The target is a protein from Lachnospiraceae that contains a type 2/3 EIIB domain of the phosphotransferase system, which bacteria use to import and phosphorylate sugars. The sequence studied may represent a single domain of the protein.

Target sequence: MKIVTLCTCGLGTCFALKIKLEEVLEYLGISCEVVPCDLGSGVMEQADLYIIPYGLEADTTLLGDAEILFIEDILDLEEIERKLKDYFNKYGWGV

Starting nanobody: QVQLVESGGGSVQAGGSLRLSCAASGSTSRIKVKAWFRQAPGKGREGVAVIMNKAWYADAVKGRFTISQDNAKNTLYLQMNSLKPEDTAMYYCAASLRFIQVEILFEAEKYKYWGQGTQVTVSS

Backbone model:
Amino acid sequence: MKIVTLCTCGLGTCFALKIKLEEVLEYLGISCEVVPCDLGSGVMEQADLYIIPYGLEADTTLLGDAEILFIEDILDLEEIERKLKDYFNKYGWGV
Amino acid sequence: QVQLVESGGGSVQAGGSLRLSCAASGSTSRIKVKAWFRQAPGKGREGVAVIMNKAWYADAVKGRFTISQDNAKNTLYLQMNSLKPEDTAMYYCAASLRFIQVEILFEAEKYKYWGQGTQVTVSS
């Protein structure tokens, strides 16, 4: 399982989100790769799930068939946990 | 591209056992889901067992069949015990490069790659 976090160039938002995601994933007992990506680089990583902060100006049609999860508050661990549980339970992780 | 080749089919008496193998080649590191399907004459393909983050079984085979894999050898297995005449079918190995939601794991149209099949015949 590979998750890509998207951010704006130069703000480090995706690194902050990556840290929070890894904390929640550890709490849930899920081992997966989290890769922060900058939209300004012009090349998107291939991922099973893309996590995008609300307010990011991105054309999501460029992500193909991959699933997208929006986070309203990247500092809200309860929001992140709820949305990650919903995603993983669709695929039978039982968290 | 992924290629799948099944082996290990044959004829056995009811109550017997068989072990099916499926050798995968090509872009095997990209496979997310592996499955066994079967098709009896005049019927559609039905799911038998799936391995993704864990193993899933059709009700008709629970407790009798075991799906497993050896990733070092790129090989999927189906151990079939306590075989019944109704298990007679062509058995197919299938793969998907995408995760599949639990509710639709046994839907054949979700699998892009298929083997040619191996026949299993169980006589009473």

The site comprises the target's helical residues Tyr87, Asn89, Lys90 and Tyr91, together with Met1, Gln46, Asp48, Asp65, Gly92 and Trp93 in loops. The nanobody, numbered sequentially rather than by an antibody scheme, meets it with all three complementarity-determining regions (CDRs). All structures and binding effects described here are computational predictions, with no experimental measurement behind them. Each round mutates the baseline, the best design up to that point, and is judged against it.

Round 1 introduces M52Q in CDR2 and Q101P in CDR3. Met52 lies against the target's Tyr91, and Gln101 against both Lys90 and Tyr91. The pair is predicted to boost binding and enters the baseline. Gln52 now forms a hydrogen bond to the backbone of Tyr91, which methionine's side chain cannot offer, while Pro101 preserves the earlier packing. The new bond may help, as may stiffening of the loop by proline, but their effects cannot be separated.

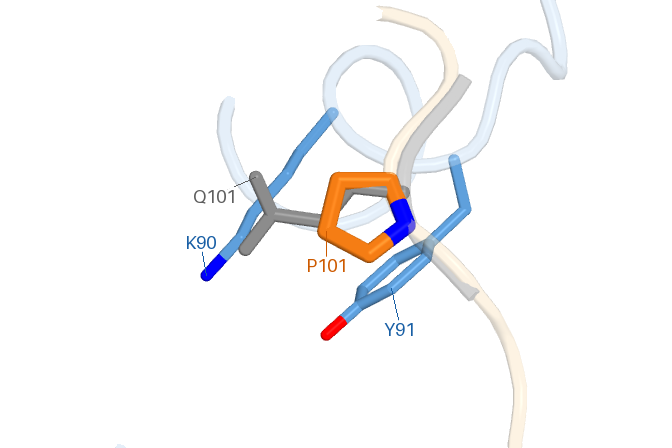
Q101P beside Lys90 and Tyr91, with the old side chain in gray, the new one in orange and target residues in blue. Here and below, any dashes link polar atoms that lie close in one sampled model; some don't hold up in repeat predictions, and the text doesn't count them.

Round 2 combines K32R in CDR1 with K54R in CDR2. Lys32 forms a salt bridge with the target's Asp48, whereas Lys54 only grazes Gly92. The modelled interface improves, and both arginines are carried forward. Arg32 retains the salt bridge and also packs against Asp48, while Arg54 remains marginal. The broad guanidinium group at position 32 is a plausible source of the gain, although it is not tested alone.

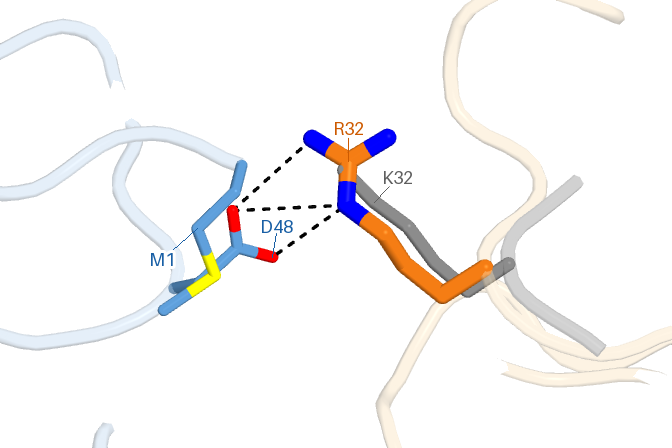
K32R with the target's Met1 and Asp48.

In round 3, N53D in CDR2 accompanies V102L in CDR3. Asn53 hydrogen-bonds to the backbone of the target's Gly92 and rests on Trp93; Val102 makes a backbone-to-backbone hydrogen bond with Lys90 and touches Tyr91. The variant is a far poorer predicted binder and is discarded. Asp53 packs on Gly92 and Trp93 but loses the hydrogen bond, perhaps because a carboxylate has no proton to donate. Leu102 keeps its contacts and extends to Gly92, while the nanobody's Trp56 loses its hold on that residue, suggesting crowding.

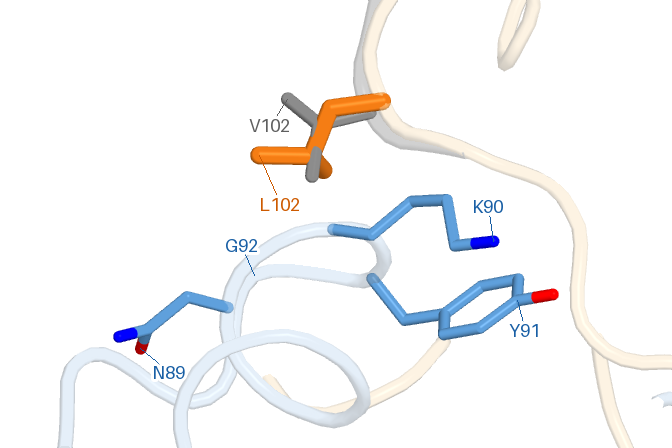
V102L near target residues Asn89, Lys90, Tyr91 and Gly92.

Round 4 makes two conservative mutations in CDR3, R98K and I100V. In this baseline, Arg98 only brushes the target's Asp65 and Ala66, and Ile100 has scant contact with Tyr91. Predicted binding is essentially unchanged, so the baseline stands. Lys98 forms a salt bridge with Asp65, and Val100 stays peripheral. The contacts do not explain why the bridge brings no net gain.

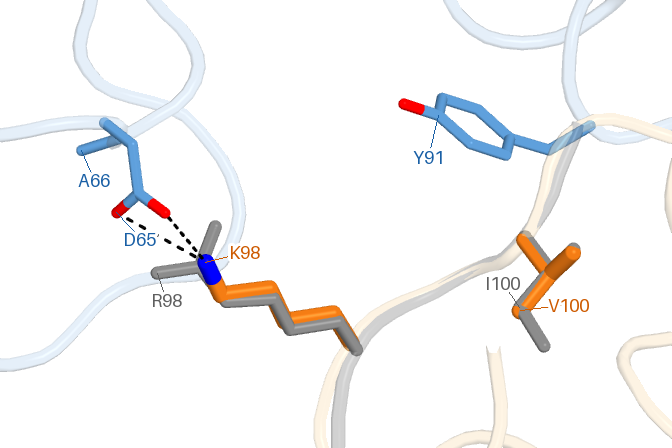
R98K and I100V with Asp65, Ala66 and Tyr91 of the target.

Round 5 joins R32G and I100V to E103L in CDR3. Arg32 pairs with the target's Asp48, Ile100 skims Tyr91, and Glu103 has no consistent partner. These mutations are predicted to diminish binding sharply and are dropped. The nanobody can no longer be placed reliably on the target. Since I100V was tolerated in round 4, removal of the Arg32 side chain is the leading suspect, though E103L may contribute.

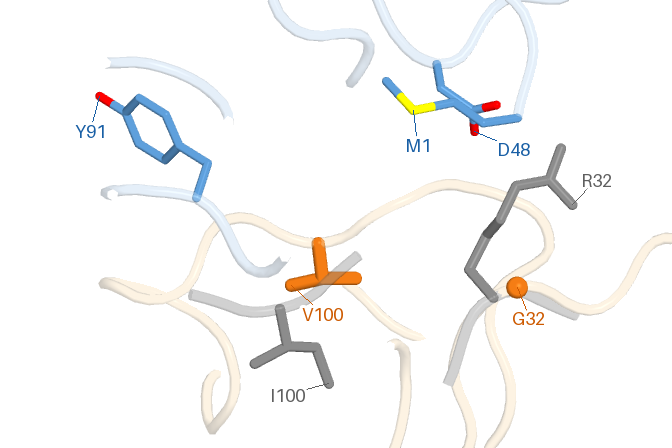
R32G and I100V with the target's Met1, Asp48 and Tyr91.

Round 6 tests R30L in CDR1 with N53Y. Arg30 lightly touches the target's Gln46, and Asn53 bonds to Gly92 while lying against Trp93. The modelled interface deteriorates greatly, and neither mutation is kept. Leu30 finds no stable contact, and Tyr53 packs on Trp93 without bonding to Gly92. As in round 3, a large loss coincides with the disappearance of this bond; tyrosine is probably too long to bring its hydroxyl to the same spot.

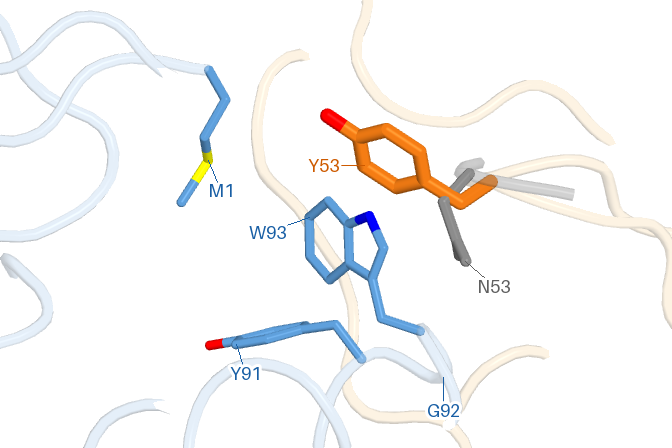
N53Y among target residues Met1, Tyr91, Gly92 and Trp93.

Round 7 pairs R30S with R98K, replacing arginines that lie loosely against the target's Gln46 and its Asp65 and Ala66, respectively. The variant is about as good a predicted binder as the baseline, which is retained. Ser30 makes no lasting contact, and Lys98 again bridges to Asp65. Arg30 therefore seems to contribute little at this stage, which points toward N53Y as the main difficulty in round 6.

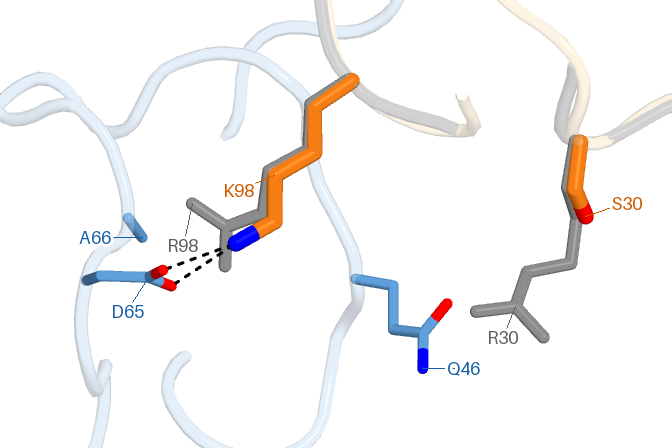
R98K and R30S with Gln46, Asp65 and Ala66 of the target.

Round 8 spans all three loops with V33A, N53S and F99L. Val33 has no regular contact with the target, Asn53 engages Gly92 and Trp93, and Phe99 lies against Met1, Asp48, Tyr91 and Trp93. The result is a better predicted binder and becomes the baseline. Ser53 hydrogen-bonds to the backbones of both Tyr91 and Gly92 while still touching Trp93. Leu99 keeps the hydrophobic partners but withdraws from Asp48, and Ala33 remains out of contact. A short hydroxyl side chain may fit the exposed backbone more closely, and leucine may leave the charged Asp48 more room. In this model, the nanobody's Arg30 also hydrogen-bonds to Gln46, Arg54 bonds to the Gly92 backbone, and Arg98 forms a salt bridge with Asp65.

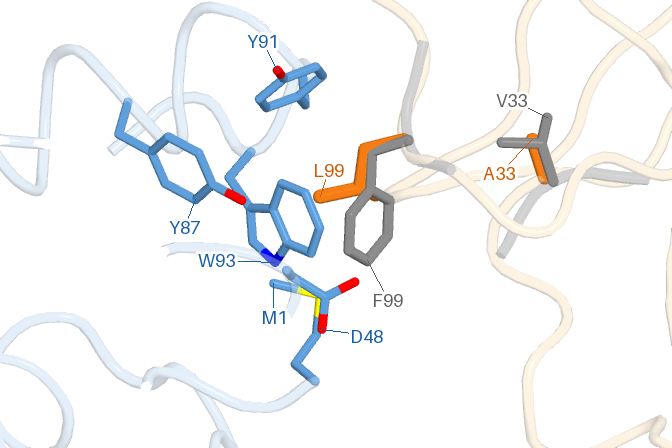
F99L and V33A with the target's Met1, Asp48, Tyr87, Tyr91 and Trp93.

Round 9 applies L99F and P101D. Leu99 sits among the target's Met1, Tyr91 and Trp93, and Pro101 rests on Lys90 and Tyr91. The pair is predicted to diminish binding severely and is set aside. No dependable binding orientation emerges. Earlier baselines accommodated Phe99, so aspartate is the likelier cause: it removes the proline ring and would put a negative charge against an aromatic surface, a cost that nearby Lys90 may not offset.

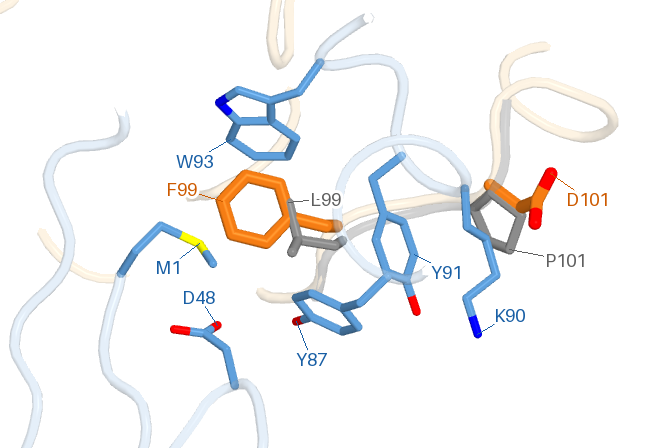
L99F and P101D superimposed on the baseline's pose, near Met1, Lys90, Tyr91 and Trp93 of the target.

Round 10 alters adjacent residues with P101F and V102E. Both originals touch the target's Tyr91; Pro101 also packs on Lys90, and Val102 bonds to its backbone. This is a much poorer predicted binder, leaving the baseline in place. Phe101 has the same partners as proline. Glu102 preserves the backbone bond, which needs no particular side chain, but shifts its packing from Tyr91 to Gly92. Lost hydrophobic contact and a less constrained loop could both be responsible.

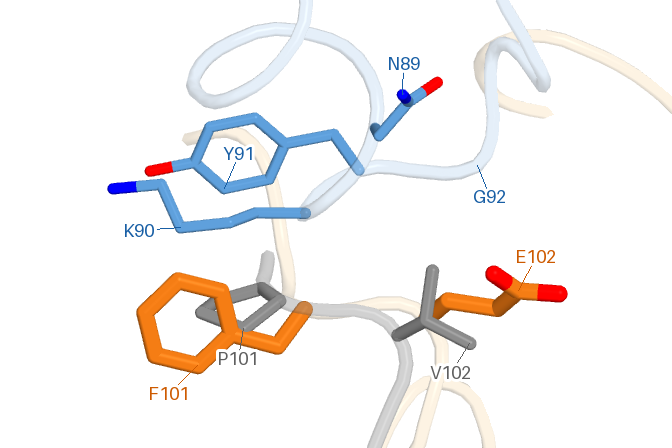
P101F and V102E alongside target residues Asn89, Lys90, Tyr91 and Gly92.

Round 11 introduces R32E and R54N. Arg32 is salt-bridged to the target's Asp48, and Arg54 bonds to the Gly92 backbone. The modelled interface deteriorates markedly, and the variant is rejected. Asn54 maintains the bond to Gly92. Glu32 packs on Met1 and bonds to its backbone, but brings a negative charge close to Asp48. Replacing attraction with repulsion is the most likely explanation.

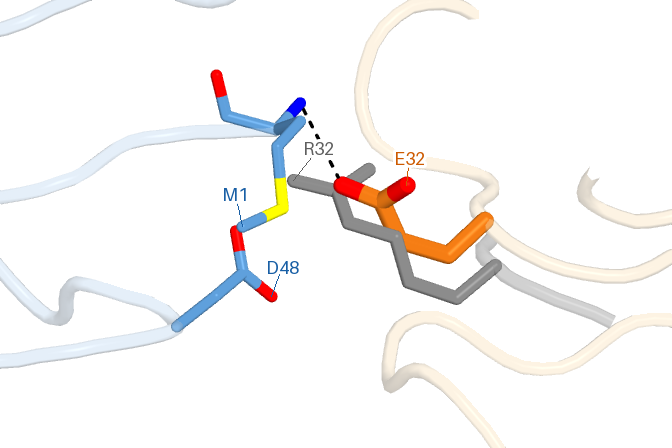
R32E with Met1 and Asp48 of the target.

Round 12 brings together R30E, P101Y and E103P. Arg30 hydrogen-bonds to the target's Gln46, Pro101 lies on Lys90 and Tyr91, and Glu103 just reaches Lys90. A large drop in binding is predicted, so none is adopted. The complex has no well-defined arrangement, and the cause is uncertain. Tyrosine may be too bulky at position 101, and a proline at 103 could distort the backbone next to the bond between Val102 and Lys90.

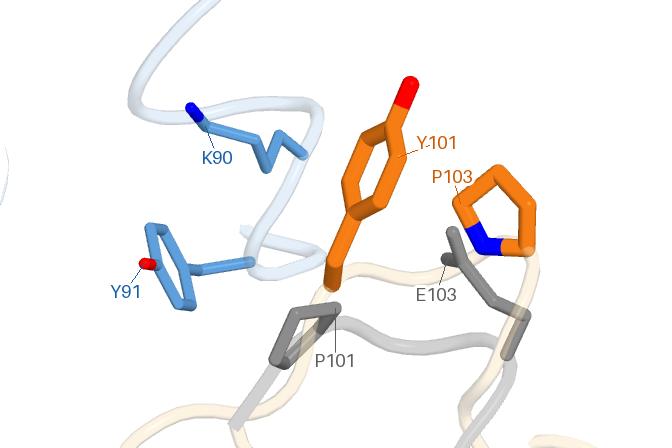
P101Y and E103P near the target's Lys90 and Tyr91.

Round 13 combines R30S with the reversions S53N and L99F. Arg30 bonds to the target's Gln46, Ser53 bonds to Tyr91 and Gly92 beside Trp93, and Leu99 contacts Met1, Tyr91 and Trp93. The variant is a poorer predicted binder and is not pursued. Ser30 loses Gln46, Asn53 keeps Gly92 and Trp93 but gives up the Tyr91 bond, and Phe99 again meets Asp48. This is consistent with Ser53, Leu99 or both underlying the gain in round 8, although the loss of Arg30 clouds the comparison.

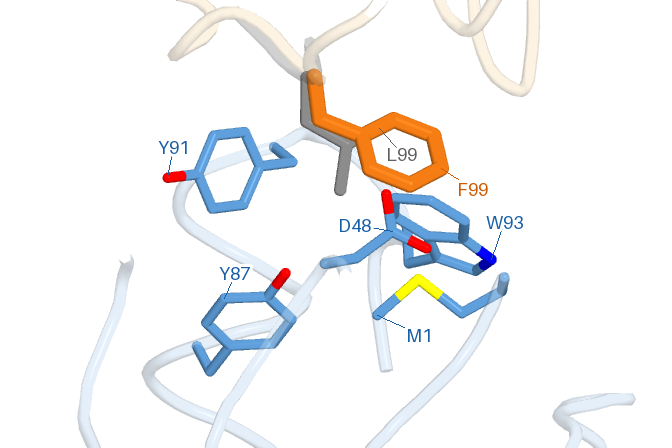
L99F among target residues Met1, Asp48, Tyr87, Tyr91 and Trp93.

In round 14, R30S and R98Y replace the arginines that hydrogen-bond to the target's Gln46 and form a salt bridge with Asp65. Together they are predicted to diminish binding greatly, and the baseline is unchanged. The nanobody's position becomes uncertain. R30S did not have this effect in rounds 7 or 13, which implicates Tyr98. Unlike lysine, it offers Asp65 no positive charge, and its ring may fit poorly.

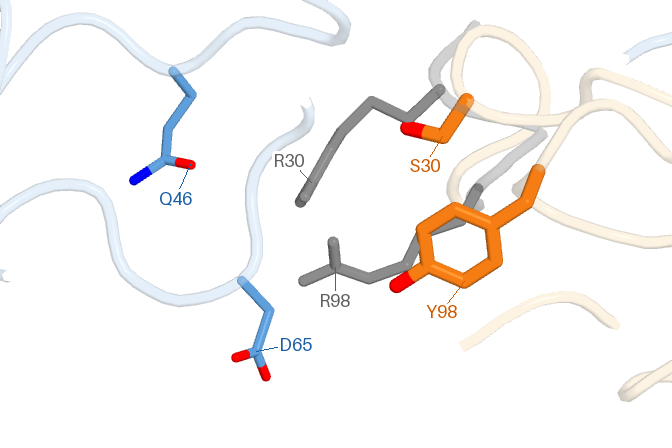
R98Y and R30S with the target's Gln46 and Asp65.

Round 15 tests R32T and L99Q. Arg32 engages the target's Asp48, while Leu99 packs against Met1, Tyr91 and Trp93. The outcome is a far poorer predicted binder, which is also discarded. No trustworthy placement is found. Either mutation could account for this, since threonine is short and uncharged, and glutamine would put a polar amide into a hydrophobic patch.

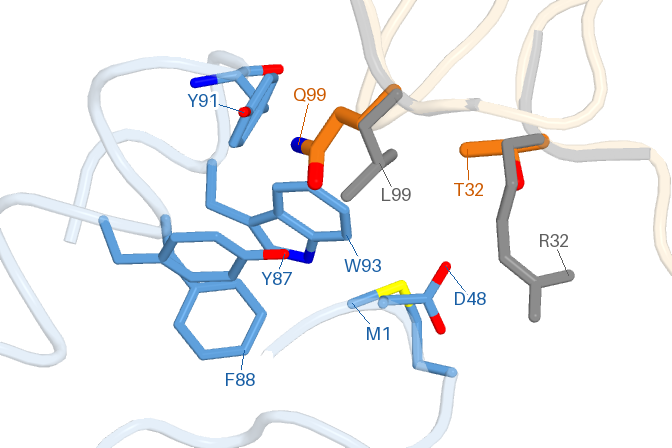
L99Q and R32T overlaid on the baseline's pose, with Met1, Asp48, Tyr91 and Trp93 of the target.

Round 16 couples R32Y with Q52M. Arg32 supplies the salt bridge to the target's Asp48, and Gln52 the hydrogen bond to the Tyr91 backbone. The modelled interface deteriorates substantially, and the baseline is kept. Tyr32 packs on Met1 and Asp48 and hydrogen-bonds to the latter, while Met52 simply packs on Tyr91. These contacts apparently cannot compensate for losing the charge pair and the backbone bond together.

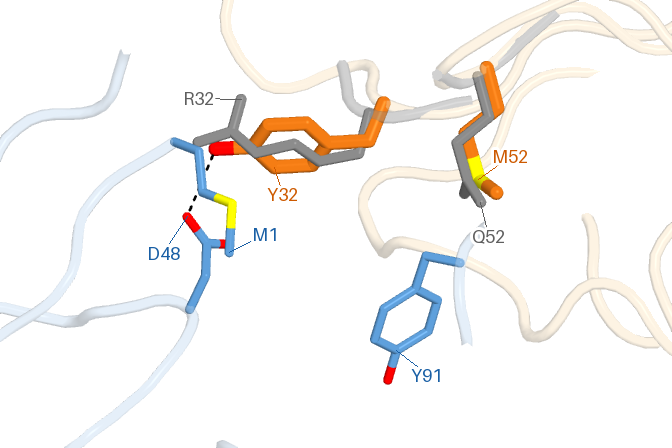
R32Y and Q52M with target residues Met1, Asp48 and Tyr91.

The best design overall is that of round 8, carrying K32R, V33A, M52Q, N53S, K54R, F99L and Q101P. It is a far better predicted binder than the starting nanobody, and its interface is modelled with confidence.

Final nanobody: QVQLVESGGGSVQAGGSLRLSCAASGSTSRIRAKAWFRQAPGKGREGVAVIQSRAWYADAVKGRFTISQDNAKNTLYLQMNSLKPEDTAMYYCAASLRLIPVEILFEAEKYKYWGQGTQVTVSS

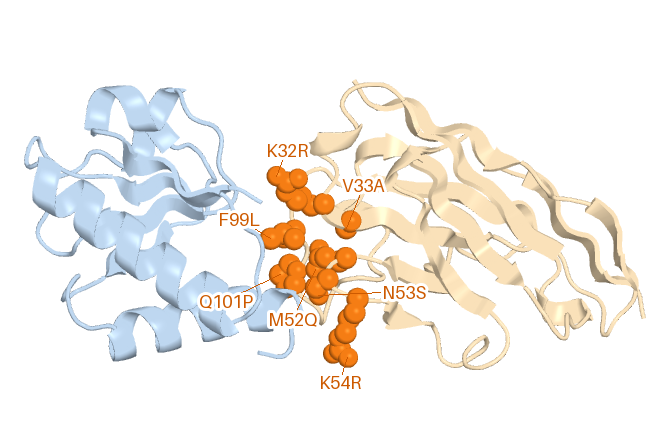
The whole final complex, with the target in pale blue, the nanobody in pale orange and side chains that differ from the start as orange spheres.

Although the mutations were always tested in groups, the predictions favor a consistent pattern. The target's acidic residues call for positive partners: arginine at nanobody position 32 for Asp48, and arginine or lysine at 98 for Asp65. The exposed backbone of Tyr91 and Gly92 suits hydrogen-bond donors, chiefly Gln52 and the small Ser53, supported by Arg54 and the packing of Trp56. Compact hydrophobic residues cover the rest, with Leu99 against Met1, Tyr91 and Trp93, Pro101 against Lys90 and Tyr91, and Val102 touching Tyr91 while bonding to the Lys90 backbone. The contact between Arg30 and Gln46 appears secondary. The predictions argue against removing the positive charge at 32 or 98, placing aspartate or tyrosine at 53, making 99 polar, or introducing acidic or bulkier side chains at 101 and 102.